# Nanobody substitutions against a DUF4936 family protein

The target is a DUF4936 family protein from Burkholderiales.

Target sequence: MTDLYIYYRVPAGQAGALASKVRAMQAALGGGQLKRRPGEKDGLQTWMEVYASVTDDFPARLDRAAEEAGLQQHIDGLRHTEVFTDFN

Starting nanobody (VHH), numbered sequentially rather than by an antibody scheme: QVQLVESGGGSVQPGESLRLSCQASGRDIEDFNVAWYRQAPGKQRELVARILLPGITEYGDSAWGRFTISRDNTRNTVYLQMTSLNVEDTAVYYCNGRDVFVSSSSDDAEYWGRGTQVTVSS

Here is the predicted structure of the unmutated complex.
């Protein structure tokens, strides 16, 4: 099983549109969490999506879903992914 | 200009503890994935510990169970608490900060400190 942590920066003026898109995408994928740091810096917020205990094919499904949802147009810079798998 | 400055190195005897500090200036340390690497004479640089933006930590095999990485955003500093030191821990310890929001080819993607010496000898 795999845990995914996805984080990126969001211009404050894009936050409403992006939140709607991310929540719709997560519903279609069957779950996930969306979090952000309190406050903002230089007009940017730091957001994190969390997908716990997913299958090996989920990262590819997520990347396709994010592309189809058009998330990148609302994100400042790269959408970074960290992957952790079960220790064994 | 982003700078990372290590401190807290020194000479100790086996079994003793040290706390290394990596203080950032120019930008907030919380905006980086931060790592401690070390390099002993004649060896390649190796990962000791990493703390990611969301606070998740990773440890290299040599540090597991003995070292703890932590972050204090109010002091703009990442710490490496080292315990149960042995002679094999003798190395220069480097702080590394990676901005994962820019291309890895960018000059602004990665920063290194100059290092701090840790020497463990009886």
């Amino acid at each position: 099983m795999t845990d995914l942590y996805i984080y990126y920066r969001v211009p404050a003026g894009q936050a409403g549109a992006l939140a709607s898109k991310v929540r719709a995408m997560q519903a279609a994928l069957g779950g996930g969490q969306l979090k952000r740091r309190p406050g903002e810096k230089d007009g940017l917020q730091t957001w994190m999506e969390v997908y716990a205990s997913v299958t090996d094919d989920f990262p590819a499904r997520l990347d396709r879903a994010a592309e189809e949802a058009g998330l990148q147009q609302h994100i400042d810079g790269l959408r970074h992914t960290e992957v952790f798998t079960d220790f064994n | 200009q982003v700078q990372l400055v290590e401190s807290g190195g020194g000479s100790v005897q086996p079994g003793e503890s040290l706390r290394l500090s990596c203080q950032a200036s120019g930008r907030d340390i919380e905006d980086f994935n931060v790592a401690w690497y070390r390099q002993a004479p004649g060896k390649q640089r190796e990962l000791v510990a990493r703390i990611l933006l969301p606070g998740i930590t990773e440890y290299g095999d040599s540090a597991w169970g003995r070292f703890t990485i932590s972050r204090d955003n109010t002091r703009n500093t990442v710490y490496l608490q080292m315990t149960s030191l042995n002679v094999e821990d003798t190395a220069v310890y480097y702080c590394n900060g990676r901005d994962v929001f820019v291309s890895s080819s960018s000059d602004d993607a990665e920063y290194w400190g100059r290092g701090t010496q840790v020497t463990v000898s009886s």

The structures and binding changes described here are a computational model's predictions, not experimental observations.

## The CDR1 and CDR2 contacts

The first design makes the substitution D31H in CDR1 and is predicted to bind far more weakly than the starting nanobody, which remains the baseline. D31 forms salt bridges with R37 and K41, both in a loop of the target. With histidine, the model cannot place the binder with confidence, so there are no new contacts to interpret. A mostly neutral ring is probably a poor replacement for a carboxylate beside these basic residues.

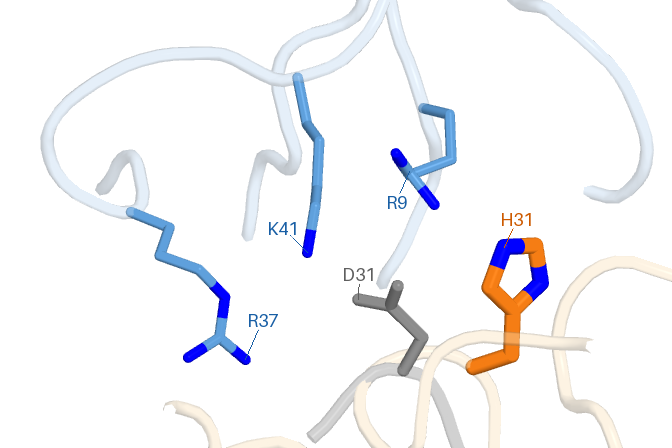
D31H near target R9, R37 and K41, with the old side chain in gray, the new one in orange and target residues in blue. Dashes in these pictures mark polar contacts in a single prediction; the text goes by what most predictions agree on, which may be fewer bonds.

In CDR2, I56R is expected to reduce affinity sharply. The isoleucine lies against the target's strand residues Y5 and F84. Arginine still touches F84 and makes a hydrogen bond to Y5, while binder N33 loses its hydrogen bond to target Y7. The new polar contact apparently does not make up for removing a compact hydrophobic group from these rings, and I56 stays.

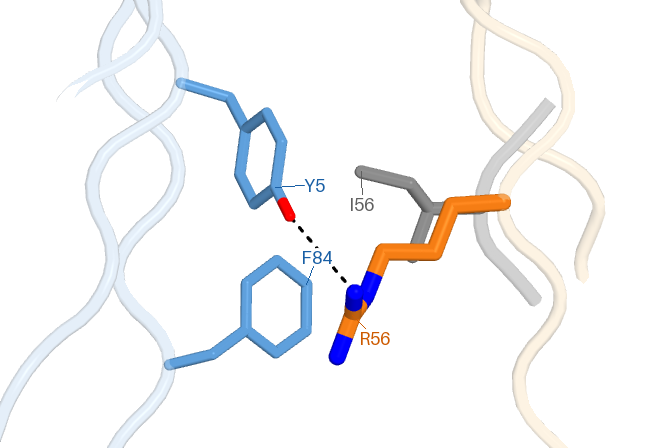
I56R with the target's Y5 and F84.

## CDR3 along the Y7 strand

With F101L in CDR3, the nanobody is predicted to bind more tightly. Like phenylalanine, leucine rests against target Y7, Y8 and R9, and its main chain keeps a hydrogen bond to the backbone of target L78. The contacts change elsewhere: binder D99 gains a salt bridge to target R9, and binder N33 gives up its hydrogen bond to target E82. The smaller side chain may let the loop settle where D99 can reach the arginine. This design becomes the baseline, and L101 is carried forward.

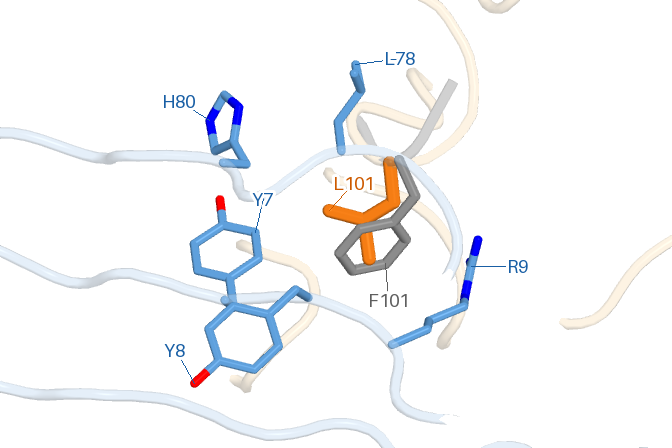
F101L among target Y7, Y8, R9, L78 and H80.

## CDR2 and the target's aromatic residues

L53F, in CDR2, is expected to reduce affinity greatly relative to the new baseline. L53 links two parts of the site, leaning on target Y7 while making a backbone hydrogen bond to target R37. The phenylalanine design has no reliable binding geometry. Since both residues are hydrophobic, the difficulty may be fitting a broad, rigid ring into the leucine's place.

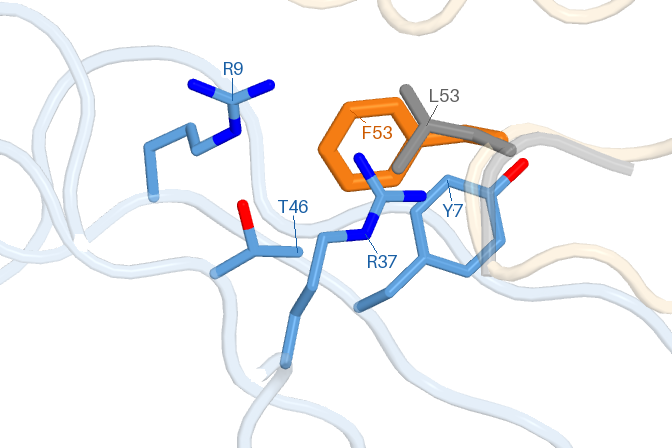
L53F beside target Y7, R9, R37 and T46.

The design carrying I56N is predicted to bind much more weakly. In the current baseline, I56 contacts target M48 as well as Y5 and F84, whereas asparagine retains only Y5. A small polar amide seems unable to cover this largely nonpolar patch, which agrees with the result for arginine.

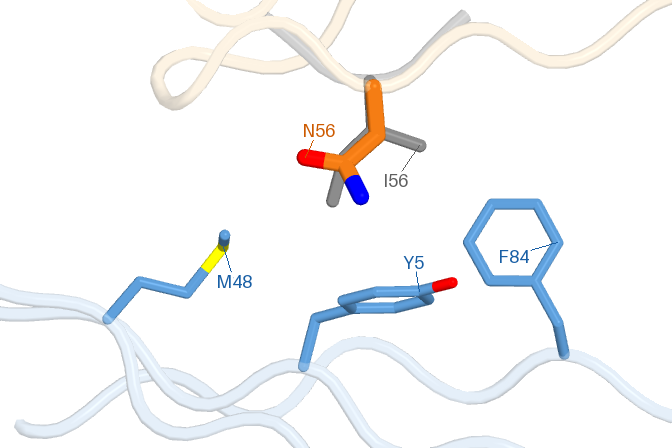
I56N and the target's Y5, M48 and F84.

Back at binder position 53, L53Q is expected to reduce affinity severely. The model finds no convincing arrangement for the complex, so the fate of the leucine's contacts with target Y7 and R37 is unclear. Glutamine is flexible but polar, and phenylalanine is nonpolar but bulky. Together they suggest that both the shape and the hydrophobicity of leucine matter, and L53 is kept.

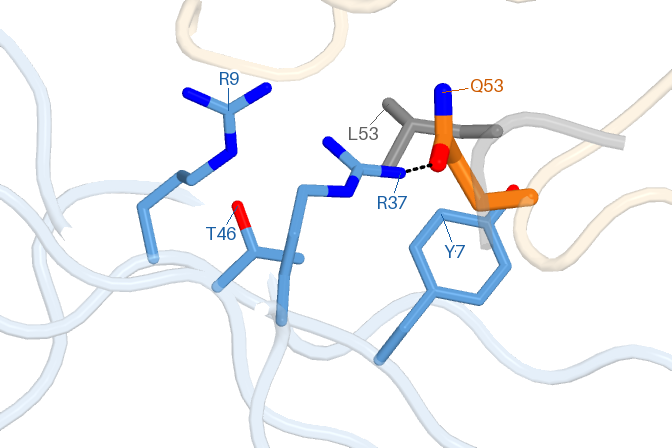
L53Q shown with target Y7, R9, R37 and T46.

## CDR1 at the R37 and K41 loop

Substituting D28T in CDR1 gives a design predicted to bind far more weakly. Threonine still touches target K41 but cannot form the aspartate's salt bridge. Nearby, binder E30 loses its own bridge to K41 and its backbone hydrogen bond to target R37. Further away, target E82 loses the salt bridge it has with binder R50 in the baseline and ends up near the like-charged binder E58. Removing this charge appears to shift more than its immediate surroundings.

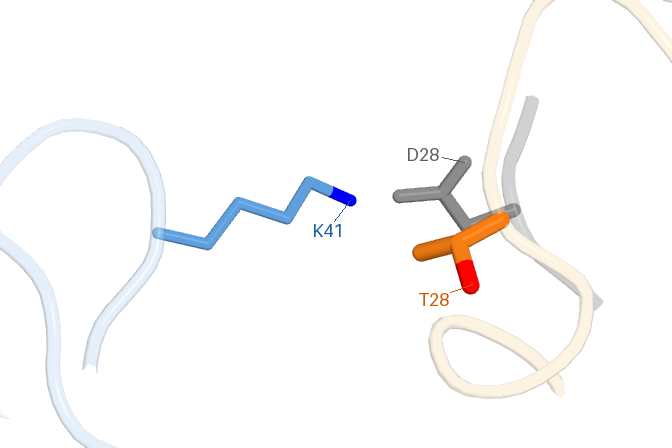
D28T next to the target's K41.

D31S, in the same loop, is expected to reduce affinity by a wide margin. In this baseline D31 pairs with target K41, and with serine the binder's placement becomes uncertain. Serine is small and can hydrogen bond, so crowding is an unlikely cause. What it shares with histidine is the lack of a negative charge. The baseline keeps both D28 and D31.

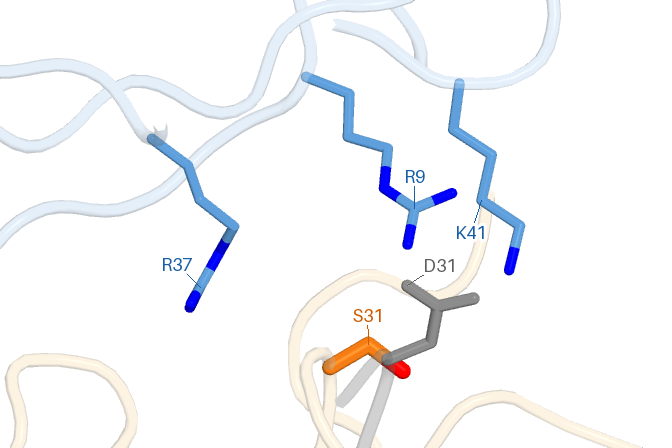
D31S with target R9, R37 and K41.

## CDR2 over Y5, M48 and F84

The I56G design is predicted to bind much more weakly and is set aside. Where isoleucine spans target Y5, M48 and F84, glycine makes no persistent contact. Glycine may also loosen CDR2, but the simplest reading of arginine, asparagine and glycine together is that this patch needs a hydrophobic side chain to cover it.

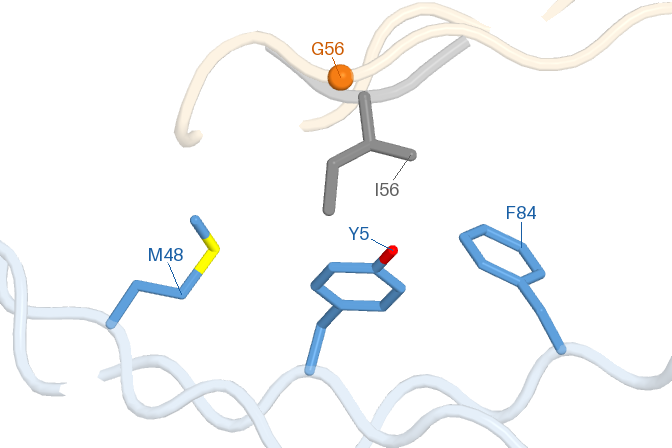
I56G with Y5, M48 and F84 of the target.

## CDR3 around R9 and L78

In CDR3, D99P is expected to reduce affinity steeply. It removes the carboxylate that pairs with target R9 in the baseline, and no dependable model of the complex results. Proline also restricts the backbone and lacks an amide hydrogen, so this design alone cannot separate the loss of charge from a change in loop shape.

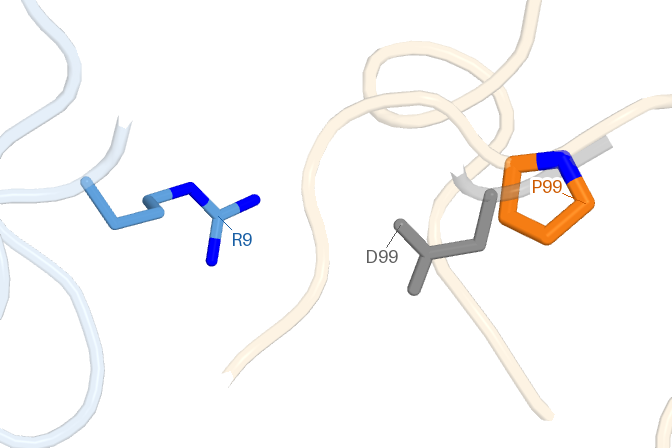
D99P beside target R9.

With L101M, the nanobody is predicted to bind far more weakly. Leucine sits against target Y7, Y8 and R9, with its backbone bonded to target L78, but the methionine design cannot be positioned with any certainty. Methionine is also nonpolar and similar in volume, which points to shape: its longer, unbranched chain may hold the loop less well.

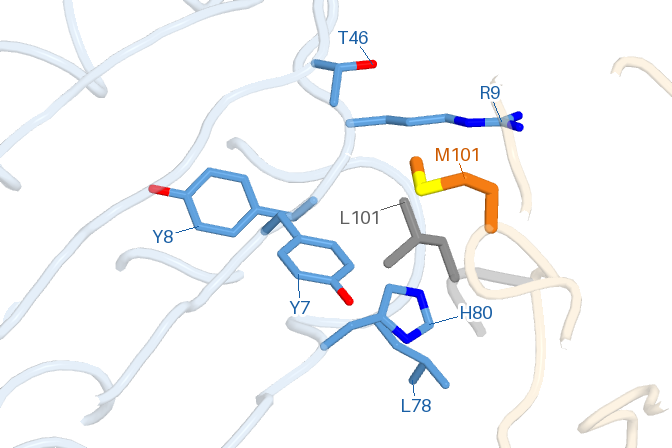
L101M among target Y7, Y8, R9, T46, L78 and H80.

L101V, at the same position, is expected to reduce affinity drastically. The predicted complex is too uncertain to show whether any of the leucine's contacts survive. Valine is shorter and branches next to the backbone, so it may not reach across target Y7, Y8 and R9. Leucine and phenylalanine both branch one carbon further out, which could be what this site accommodates. L101 remains in the baseline.

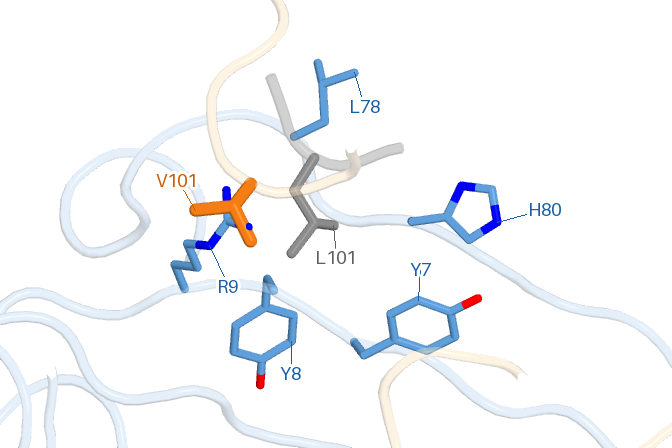
L101V laid onto the earlier design's pose, with target Y7, Y8, R9, L78 and H80.

Further along CDR3, S104V is expected to leave affinity about the same. Serine only grazes target L78, and valine makes no lasting contact with the target. The position seems to lie at the rim, where added hydrophobic surface has little to bury itself against. The baseline retains S104.

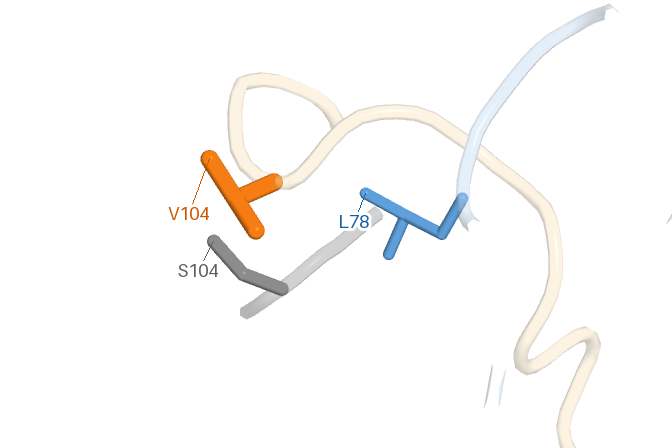
S104V and the target's L78.

## Polar contacts of CDR1 and CDR3

The design with N33D in CDR1 is predicted to bind much more weakly. N33 hydrogen bonds to target Y7 in the baseline, while the aspartate design yields no trustworthy pose. The side chains are nearly the same shape, but aspartate cannot donate a hydrogen bond and carries a negative charge. Repulsion from target E82, which N33 reaches in the starting design, is a plausible explanation.

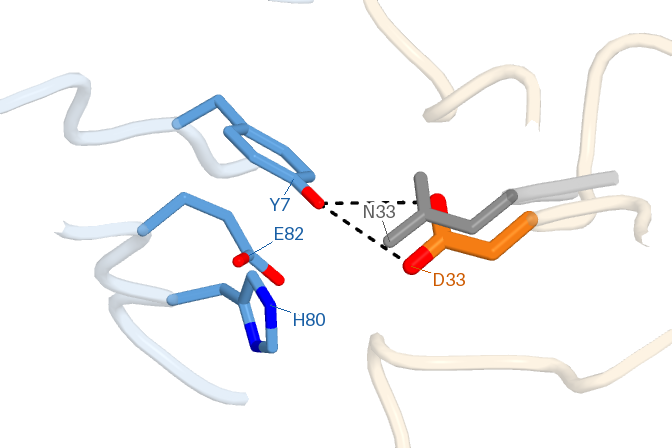
N33D near target Y7, H80 and E82.

D99Q, in CDR3, is expected to reduce affinity strongly. Glutamine cannot reproduce the salt bridge to target R9, and the binding mode is left unresolved. Unlike proline, it places no unusual restraint on the backbone, so the missing charge is now the likelier cause of both outcomes. D99 stays.

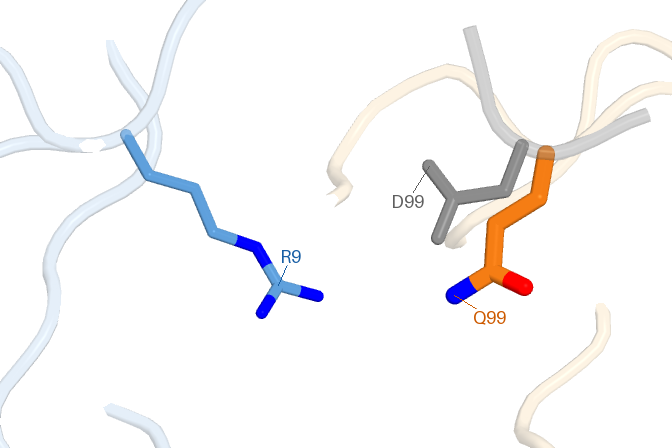
D99Q with the target's R9.

Returning to CDR1, the D31W design is predicted to bind far more weakly. A large indole replaces the carboxylate paired with target K41, and the model settles on no clear complex. Bulk may contribute, but histidine, serine and tryptophan differ widely in size and all fare badly, which argues that position 31 needs its charge.

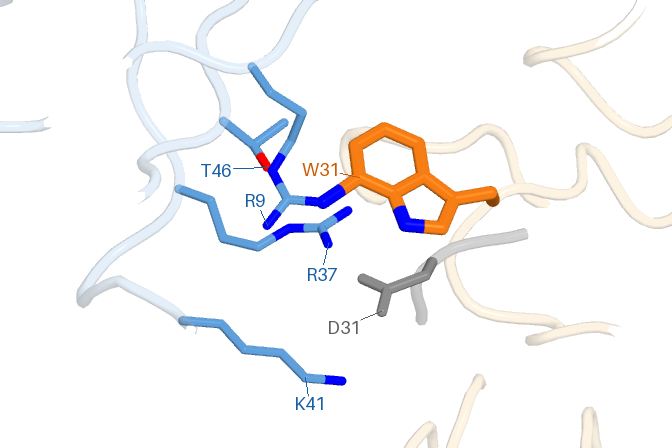
D31W alongside target R9, R37, K41 and T46.

Nearby, D28L is expected to reduce affinity greatly, leaving the baseline unchanged. Leucine lies against target K41 without the salt bridge. As with threonine, binder R50 loses its bridge to target E82, and binder E58 comes close to that same acid. This time binder E30 keeps its contacts, so their loss cannot explain both results. The shared cause is more probably the missing ion pair with K41.

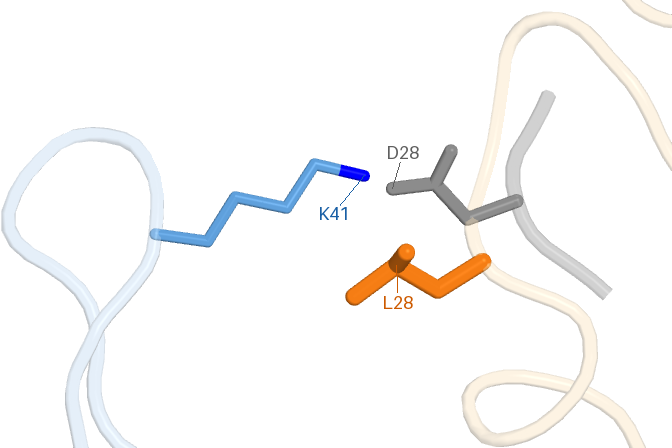
D28L beside target K41.

## CDR2 beside E82 and F84

With E58Y in CDR2, the nanobody is predicted to bind more tightly. Both glutamate and tyrosine contact target F84, but an aromatic ring is probably the better partner for a phenylalanine. The substitution also removes an acid that approaches target E82 in some of the other models, though not in the baseline. The predicted gain comes despite the loss of the salt bridge between binder R50 and target E82, which suggests that this bridge is dispensable. Y58 is kept.

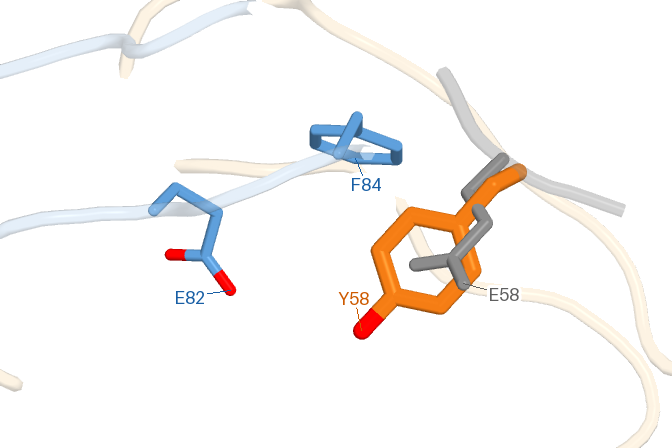
E58Y with the target's E82 and F84.

## The whole interface

The best design overall carries F101L and E58Y. Its interface is modelled with confidence, and it is predicted to bind more tightly than the starting nanobody.

Final sequence: QVQLVESGGGSVQPGESLRLSCQASGRDIEDFNVAWYRQAPGKQRELVARILLPGITYYGDSAWGRFTISRDNTRNTVYLQMTSLNVEDTAVYYCNGRDVLVSSSSDDAEYWGRGTQVTVSS

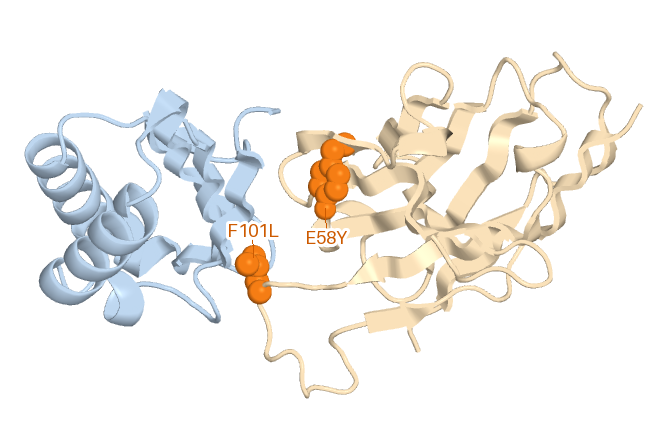
The final complex, with the target in pale blue, the binder in pale orange and the substituted side chains Y58 and L101 as orange spheres.

The predictions favor a binder that meets this target's basic residues with acids: D28 and D31 against target K41, and D99 against target R9. Every uncharged replacement tried at these positions is expected to reduce affinity sharply. Binder position 33, facing target Y7 near E82, instead favors a neutral amide over an acid.

Across the target's strands, the predictions favor nonpolar or aromatic side chains of particular shapes. These are leucine at binder position 53 on Y7, isoleucine at 56 on Y5 and F84, tyrosine at 58 on F84, and leucine at 101 along Y7, Y8 and R9, with its backbone bonded to target L78. Binder E30, L52, P54 and V100 also make contacts, but their preferences are untested.

By these predictions, the substitutions to avoid are those that neutralize the interface aspartates, add a negative charge at 33, put a polar side chain at 53 or 56, or strip the side chain from 56. Even hydrophobic exchanges need care, since phenylalanine at 53 and methionine or valine at 101 are all strongly disfavored.